User: The target is a YlbF family regulator from Tumebacillus.

Target sequence: MSNALATHPVLAERAEQIGAMVTRSLEMSIFKQAERDLHQDGEAQSLIAELQQKQASGEEVDAVLDRLEGLDVVRHFTSAQQGLSEVIEHVTKILTATLSGRLDIVLEQEGGCCSSCPSTGCDGVSSAAGCTGSASTCSA

Starting binder: QRRRFSRSELIASYIFMHNLRQFLERLAEESGGSEEARRALEEAEDRFYIMFLLQMVDARLAQ

This is the structural model for those sequences.
Amino acid sequence: MSNALATHPVLAERAEQIGAMVTRSLEMSIFKQAERDLHQDGEAQSLIAELQQKQASGEEVDAVLDRLEGLDVVRHFTSAQQGLSEVIEHVTKILTATLSGRLDIVLEQEGGCCSSCPSTGCDGVSSAAGCTGSASTCSA
Amino acid sequence: QRRRFSRSELIASYIFMHNLRQFLERLAEESGGSEEARRALEEAEDRFYIMFLLQMVDARLAQ
Repeated sequence: MSNALATHPVLAERAEQIGAMVTRSLEMSIFKQAERDLHQDGEAQSLIAELQQKQASGEEVDAVLDRLEGLDVVRHFTSAQQGLSEVIEHVTKILTATLSGRLDIVLEQEGGCCSSCPSTGCDGVSSAAGCTGSASTCSA
Repeated sequence: QRRRFSRSELIASYIFMHNLRQFLERLAEESGGSEEARRALEEAEDRFYIMFLLQMVDARLAQ
């Protein structure tokens, strides 16, 4: 095991902790139940099989998608997926902000950001010489 | 910020979940149905869900 995680054991431990928090989240629990309900619904599974067949043959899928969207189990699944994806997006944004040196800006947004992050001088980061002493910029 | 999935993203999700469930069920049958194998497959399932959704989120953030 000679990958980057083997040479950074504390980083690996922290990364695993983040993954565990996502898997234990309410959003993950709701998503998993919605997926099981989707799989157990015979009409939904029949439509998904038809969808896969039509996509493989290049046929139009709009009618199948319309029928899927009419099923309660499908609407529940897509809502649950949206919720979990928002959790994953927040984690991704924090990591992206950290890599660009923008962690203080992310924390300011959570603590009552002054307006929207990109609206007030934030776009001037390249001209503001890297946010030296002025309001922290939203971008690098 | 509203992050509705597009139709193509939803197609990918439906097909991924359908194929993943079939794959996991096949592995469970091949493993003899032990409780240890079942728990390991459930843990792998979580990782597949997160990996799939992370790839979708990364693609949306890249545009």

Advisor: All structures and outcomes here are computed, and none has been checked by experiment.

User: What happens with asparagine in place of the binder's Arg7 and histidine in place of Leu10? Arg7 forms salt bridges with target Asp62, Asp66 and Glu69, and Leu10 rests on target Thr78.

Advisor: Predicted affinity is far lower, so the starting design remains the running best. No reliable binding pose emerges. Losing the positive charge beside an acidic patch may explain this, though either swap could be responsible.

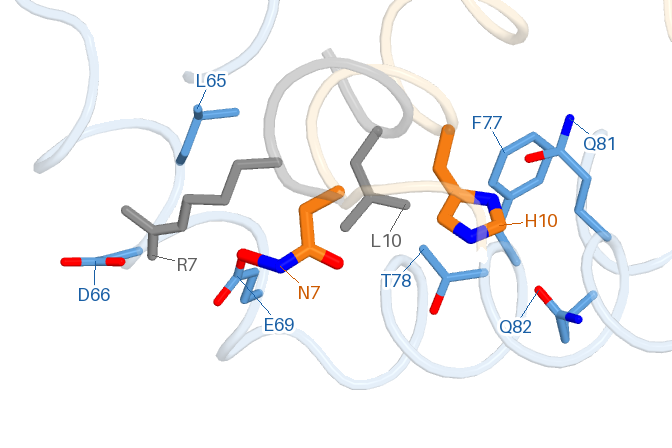
Asparagine and histidine in place of binder Arg7 and Leu10 near target Asp66, Glu69 and Thr78, with old side chains gray, new ones orange and target residues blue. Only one of the repeated predictions is pictured each time, with dashes for its possible hydrogen bonds; the description keeps to bonds found in a majority of the models.

User: How about proline in place of Arg4, which grazes target Gln82, and tyrosine in place of His18, which hydrogen-bonds to target Gln45 and touches Ile48?

Advisor: This is expected to help, and the mutant becomes the running best. Pro4 still just grazes Gln82, while Tyr18 lies against target Gln45, Ile48 and Ala49. The larger ring's coverage may outweigh the lost hydrogen bond.

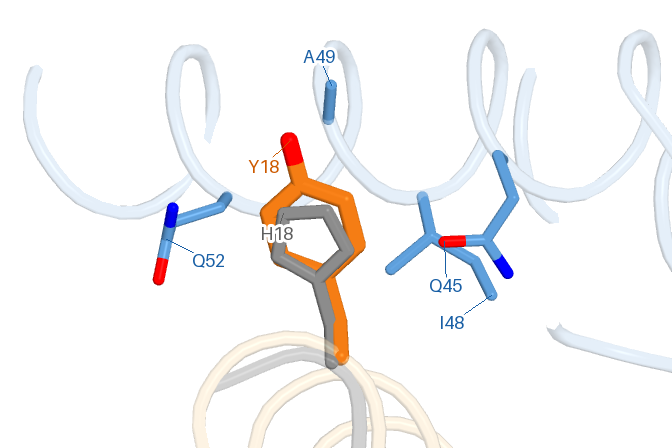
Tyrosine in place of binder His18, with target Gln45, Ile48 and Ala49.

User: Consider serine in place of Arg2, and lysine in place of both Tyr49 and Leu61. On the target, Arg2 pairs with Glu86, Tyr49 touches Met28, Phe31, Lys32 and Glu35, and Leu61 touches Glu89 and Thr92.

Advisor: Predicted affinity is higher, making this the running best. Ser2 hydrogen-bonds to Glu89, Lys49 forms a salt bridge with Glu35, and Lys61 hydrogen-bonds to Thr92. Any of these polar pairings could contribute.

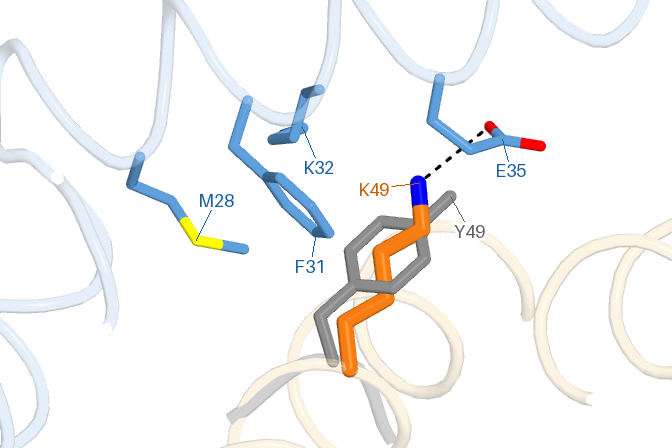
Lysine in place of binder Tyr49, with target Phe31 and Glu35.

User: What about leucine in place of Phe5, valine in place of Met17 and leucine in place of Ile50? Phe5 covers target Gln81, Gln82 and Ser85; Met17 meets Phe31, Glu35 and Phe77; Ile50 meets Thr23 and Met28.

Advisor: Predicted affinity barely moves, and the running best stands. Leu5 keeps only Gln81, Val17 loses Phe31, and Leu50 trades Thr23 for Val22. These changes may be minor or may cancel.

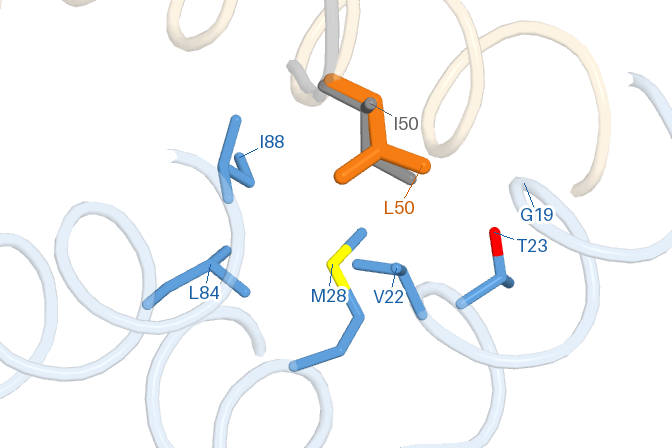
Leucine in place of binder Ile50, with target Val22, Thr23 and Met28.

User: Take methionine in place of Tyr14, tyrosine in place of Leu53 and leucine in place of Lys61, the partner of target Thr92. Tyr14 nestles among target Ile48, Leu51, Leu68, Val74, Phe77 and Thr78, and Leu53 touches Phe31, Gln81, Leu84 and Ile88.

Advisor: The swaps are expected to hurt and are dropped. Met14 reaches only Ile48, Val74 and Phe77, perhaps underfilling this hydrophobic pocket. Tyr53 gains a hydrogen bond to Gln81, while Leu61 cannot keep the one to Thr92.

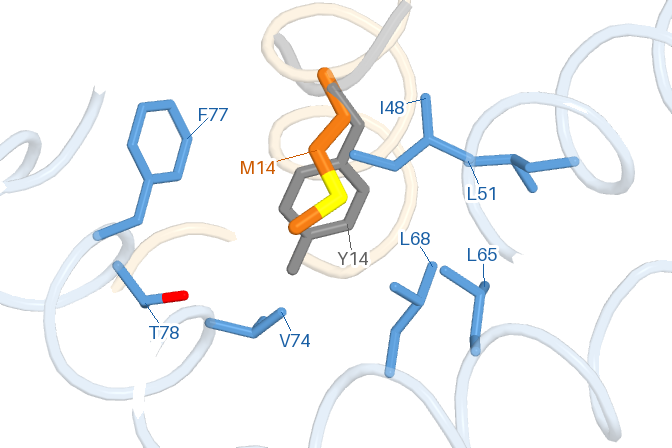
Methionine in place of binder Tyr14, with target Ile48, Leu51, Val74 and Phe77.

User: Suppose tyrosine in place of Leu53 comes with isoleucine in place of Leu10 and glycine in place of Ser13. Leu10 rests on target Thr78, and Ser13 touches Phe77 and hydrogen-bonds to Gln81.

Advisor: Predicted affinity is much lower, so nothing carries forward. Tyr53 again bonds to Gln81, but Ile10 has no lasting contact and Gly13 hardly reaches the target. Both residues also favor helices less than those they replace, which might weaken the first helix.

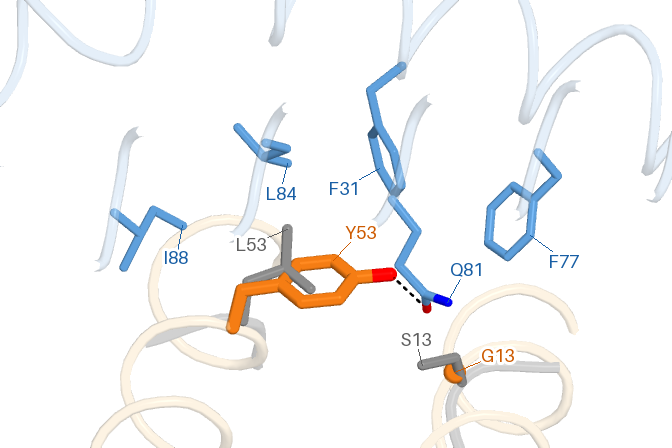
Tyrosine and glycine in place of binder Leu53 and Ser13, with target Phe77 and Gln81.

User: And tyrosine in place of Leu53, with phenylalanine in place of Lys49 and leucine in place of Ile50? Lys49 pairs with target Glu35, and Ile50 touches Thr23 and Met28.

Advisor: Together they are expected to help, giving a new running best. Phe49 spreads over target Met28, Phe31, Lys32 and Glu35, and Leu50 meets Gly19, Val22 and Met28. Tyr53 touches Phe31 and Leu84 and bonds to Gln81. Broader nonpolar packing plausibly repays the lost salt bridge, though no single swap can claim the credit.

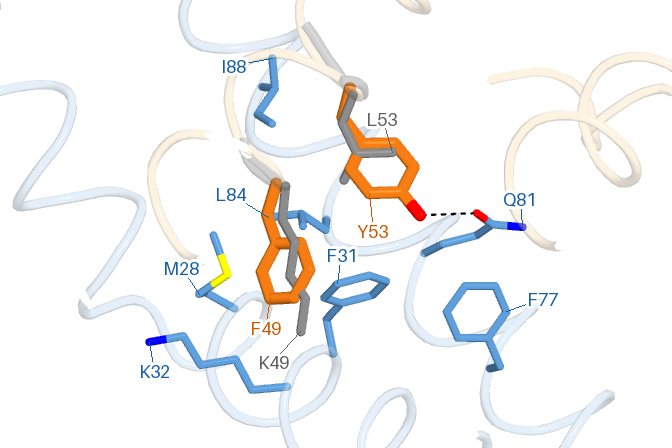
Tyrosine and phenylalanine in place of binder Leu53 and Lys49, with target Met28, Phe31 and Gln81.

User: What of tyrosine in place of Ser13, which bonds to target Gln81, and tryptophan in place of Glu45, which sits near the like-charged target Glu35?

Advisor: The pair is expected to hurt badly and is discarded. The binder finds no convincing pose, possibly because a bulky ring cannot fit where the small serine sits.

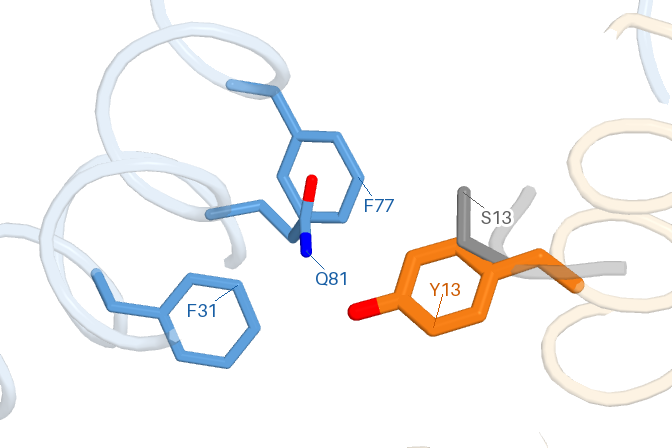
Tyrosine in place of binder Ser13, with target Phe31, Phe77 and Gln81.

User: How does a mutant fare with asparagine in place of Gln1, glycine in place of Ser13 and valine in place of Met17? Gln1 brushes target Glu86, Ser13 bonds to Gln81, and Met17 meets Phe31, Glu35 and Phe77.

Advisor: Predicted affinity is about the same, leaving the running best unchanged. Asn1 still brushes Glu86, Gly13 loses the hydrogen bond and Val17 loses Phe31. Those contacts appear dispensable here.

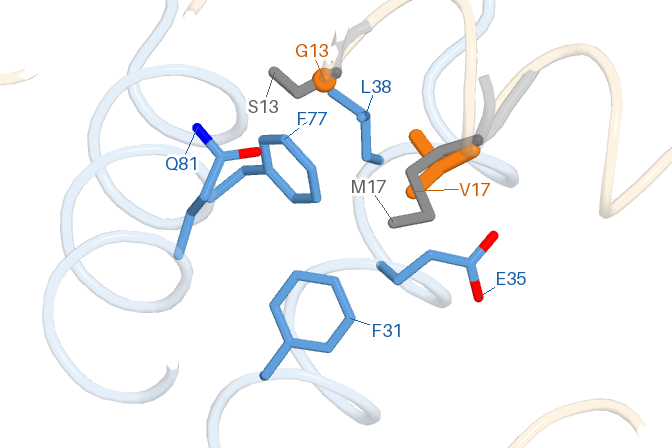
Valine and glycine in place of binder Met17 and Ser13, with target Phe31, Phe77 and Gln81.

User: Now take leucine in place of both Phe5 and Tyr53, and methionine in place of Glu45. Phe5 covers target Gln81, Gln82 and Ser85, Tyr53 touches Phe31 and bonds to Gln81, and Glu45 neighbors Glu35.

Advisor: Lower predicted affinity rules this mutant out. Leu53 regains target Ile88 but gives up Phe31 and the hydrogen bond, Leu5 covers less surface, and Met45 scarcely touches Glu35. Losing the rings probably costs more than removing the charge repulsion gains.

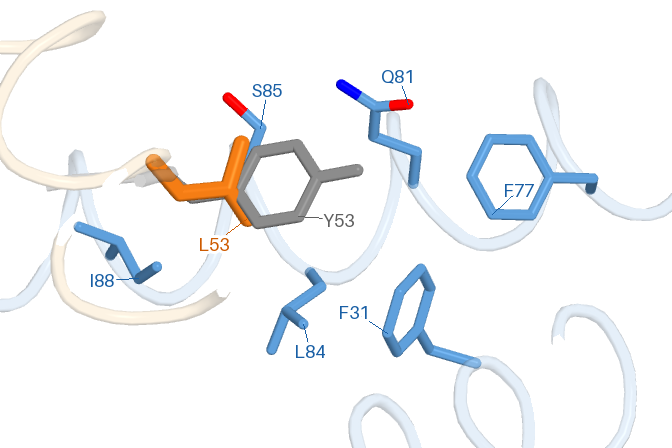
Leucine in place of binder Tyr53, with target Phe31, Gln81 and Ile88.

User: What about asparagine in place of Gln1, beside target Glu86, and alanine in place of Ile11, which touches target Leu51 and Leu65?

Advisor: No real change is expected, and the running best stays. Asn1 sits much as before, and Ala11 keeps only Leu51, suggesting that position 11 needs little bulk.

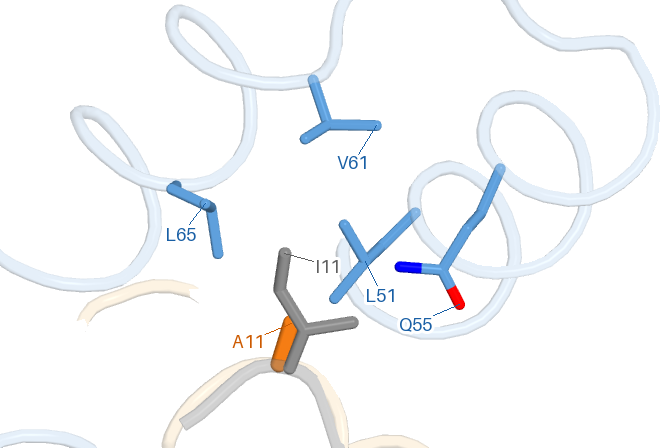
Alanine in place of binder Ile11, with target Leu51 and Leu65.

User: Consider alanine in place of Arg7, aspartate in place of Glu45 and phenylalanine in place of Lys61. Arg7 pairs with the target's acidic patch, Glu45 neighbors Glu35, and Lys61 bonds to Thr92.

Advisor: Predicted affinity is far lower, and the swaps are dropped. There is no dependable pose. Alanine cannot form Arg7's salt bridges, a likely cause, though the other swaps may contribute.

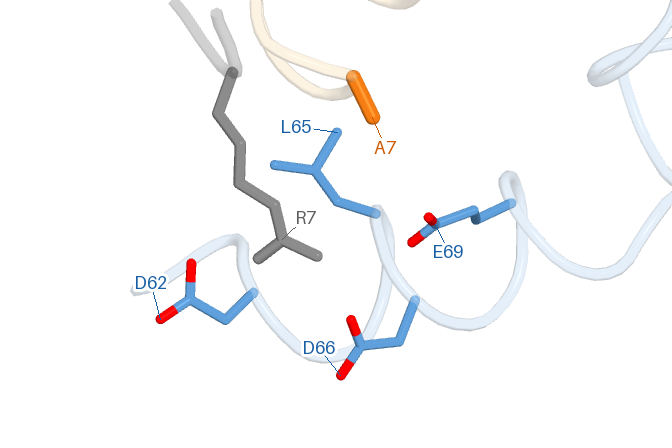
Alanine in place of binder Arg7, overlaid on the earlier design's pose, with target Asp62, Asp66 and Glu69.

User: And valine in place of Arg7 at that patch, leucine in place of Ile11 and threonine in place of Val57? Ile11 touches target Leu51 and Leu65, and Val57 touches Glu89.

Advisor: These are expected to hurt greatly, so the running best holds. Again no trustworthy pose appears. Removing Arg7 is the common thread, although it is never swapped alone.

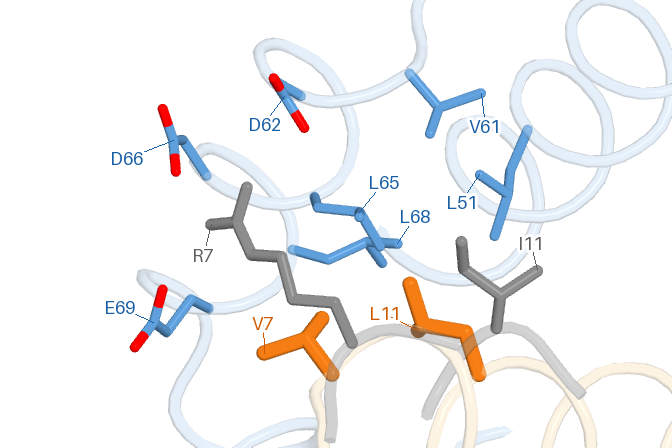
Valine and leucine in place of binder Arg7 and Ile11, overlaid on the earlier design's pose, with target Leu51, Asp66 and Glu69.

User: What follows from leucine in place of both Phe5 and Tyr14, and tyrosine in place of Phe49? Phe5 covers target Gln81, Gln82 and Ser85, Tyr14 fills the hydrophobic pocket, and Phe49 spans Met28, Phe31, Lys32 and Glu35.

Advisor: Predicted affinity is lower, and none is kept. Leu14 loses target Leu65, Leu68 and Val74, probably leaving the pocket partly empty. Leu5 keeps only Gln81, and Tyr49 bonds to Glu35 but loses Lys32.

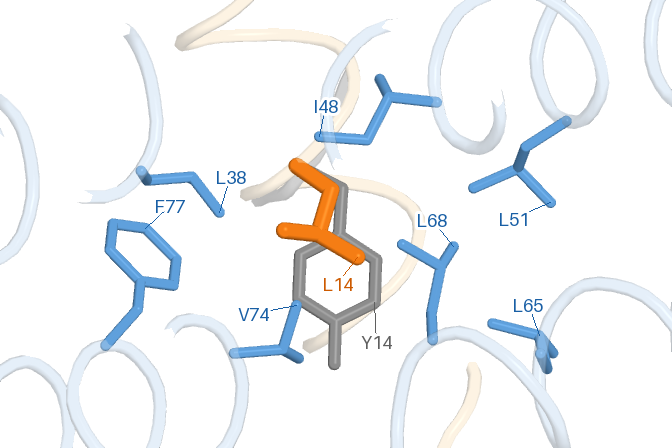
Leucine in place of binder Tyr14, with target Leu65, Leu68 and Val74.

User: How about phenylalanine in place of the pocket's occupant, Tyr14, and proline in place of Glu45, near target Glu35?

Advisor: This is expected to hurt, so it is set aside. Phe14 keeps all the tyrosine's contacts and Pro45 makes no steady ones, so contacts explain little. Proline may disturb the second helix, or the missing hydroxyl may matter.

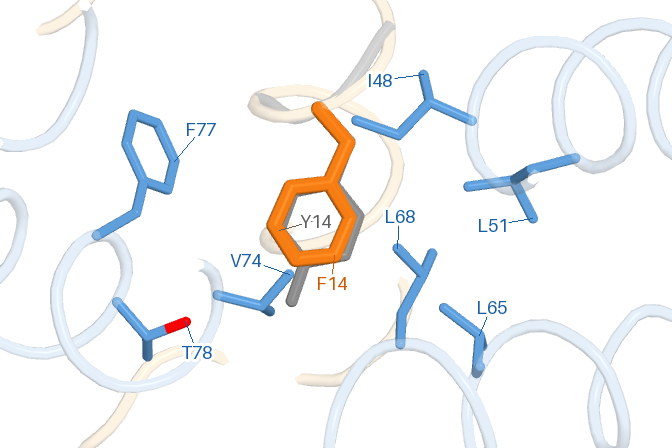
Phenylalanine in place of binder Tyr14, with target Ile48, Leu68 and Phe77.

User: What about glycine in place of Ser13, which bonds to target Gln81, and tyrosine in place of Phe49, which spans Met28, Phe31, Lys32 and Glu35?

Advisor: The running best stays, since predicted affinity is lower. Gly13 loses its hydrogen bond, while Tyr49 gains one to Glu35. Glycine is tolerated in another mutant, so suspicion falls on the added hydroxyl, which may be costly to bury.

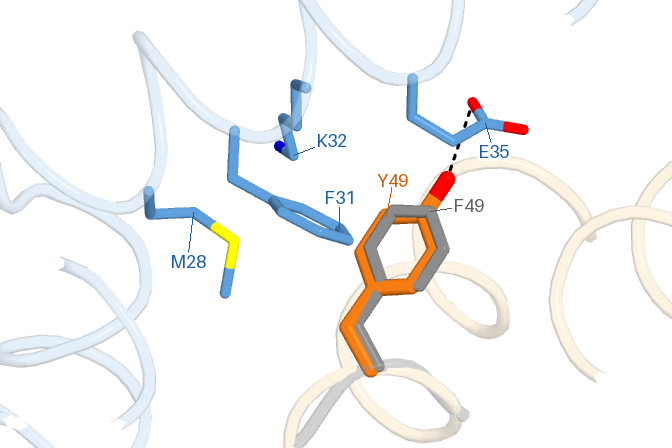
Tyrosine in place of binder Phe49, with target Met28, Lys32 and Glu35.

User: And leucine in place of Phe5, over target Gln81, Gln82 and Ser85, with methionine in place of Tyr14 in the pocket?

Advisor: The swaps are expected to hurt and are not kept. Leu5 loses Ser85, and Met14 misses target Leu51 and Leu65. Leu5 also appears in a neutral mutant, so poorer pocket filling seems the likelier cause.

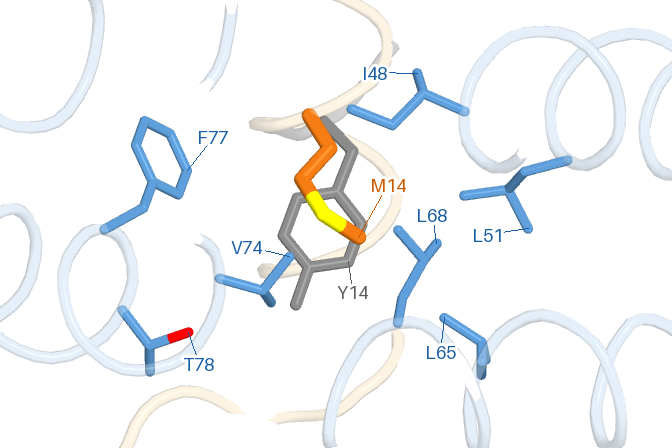
Methionine in place of binder Tyr14, with target Ile48, Leu51 and Leu65.

User: Which design is best overall?

Advisor: It is the one carrying Ser2, Pro4, Tyr18, Phe49, Leu50, Tyr53 and Lys61, with far higher predicted affinity than the start.

Its sequence: QSRPFSRSELIASYIFMYNLRQFLERLAEESGGSEEARRALEEAEDRFFLMFYLQMVDARKAQ

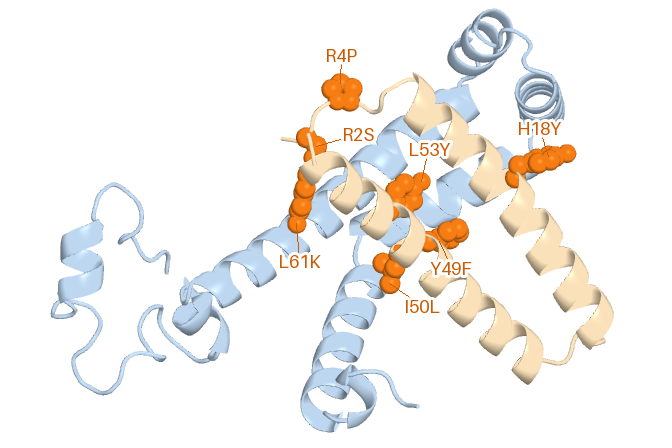
The final complex, with the target pale blue, the binder pale orange and side chains that differ from the start as orange spheres.

User: What does this target want from a binder?

Advisor: On the binder's first helix, the predictions favor arginine at 7 against target Asp62, Asp66 and Glu69, tyrosine at 14 in the pocket around Leu51, Leu68 and Phe77, and tyrosine at 18 over Ile48. On the second, they favor phenylalanine at 49, leucine at 50 and tyrosine at 53, covering target Val22, Met28, Phe31 and Leu84. Polar residues at 2 and 61 suit target Glu89 and Thr92, while positions 11 and 17 tolerate smaller side chains.

The predictions argue against replacing Arg7, Leu10 or Tyr14, adding bulk at 13, adding a hydroxyl to Phe49 or putting proline at 45. Because every mutant combines swaps, each of these preferences is an inference.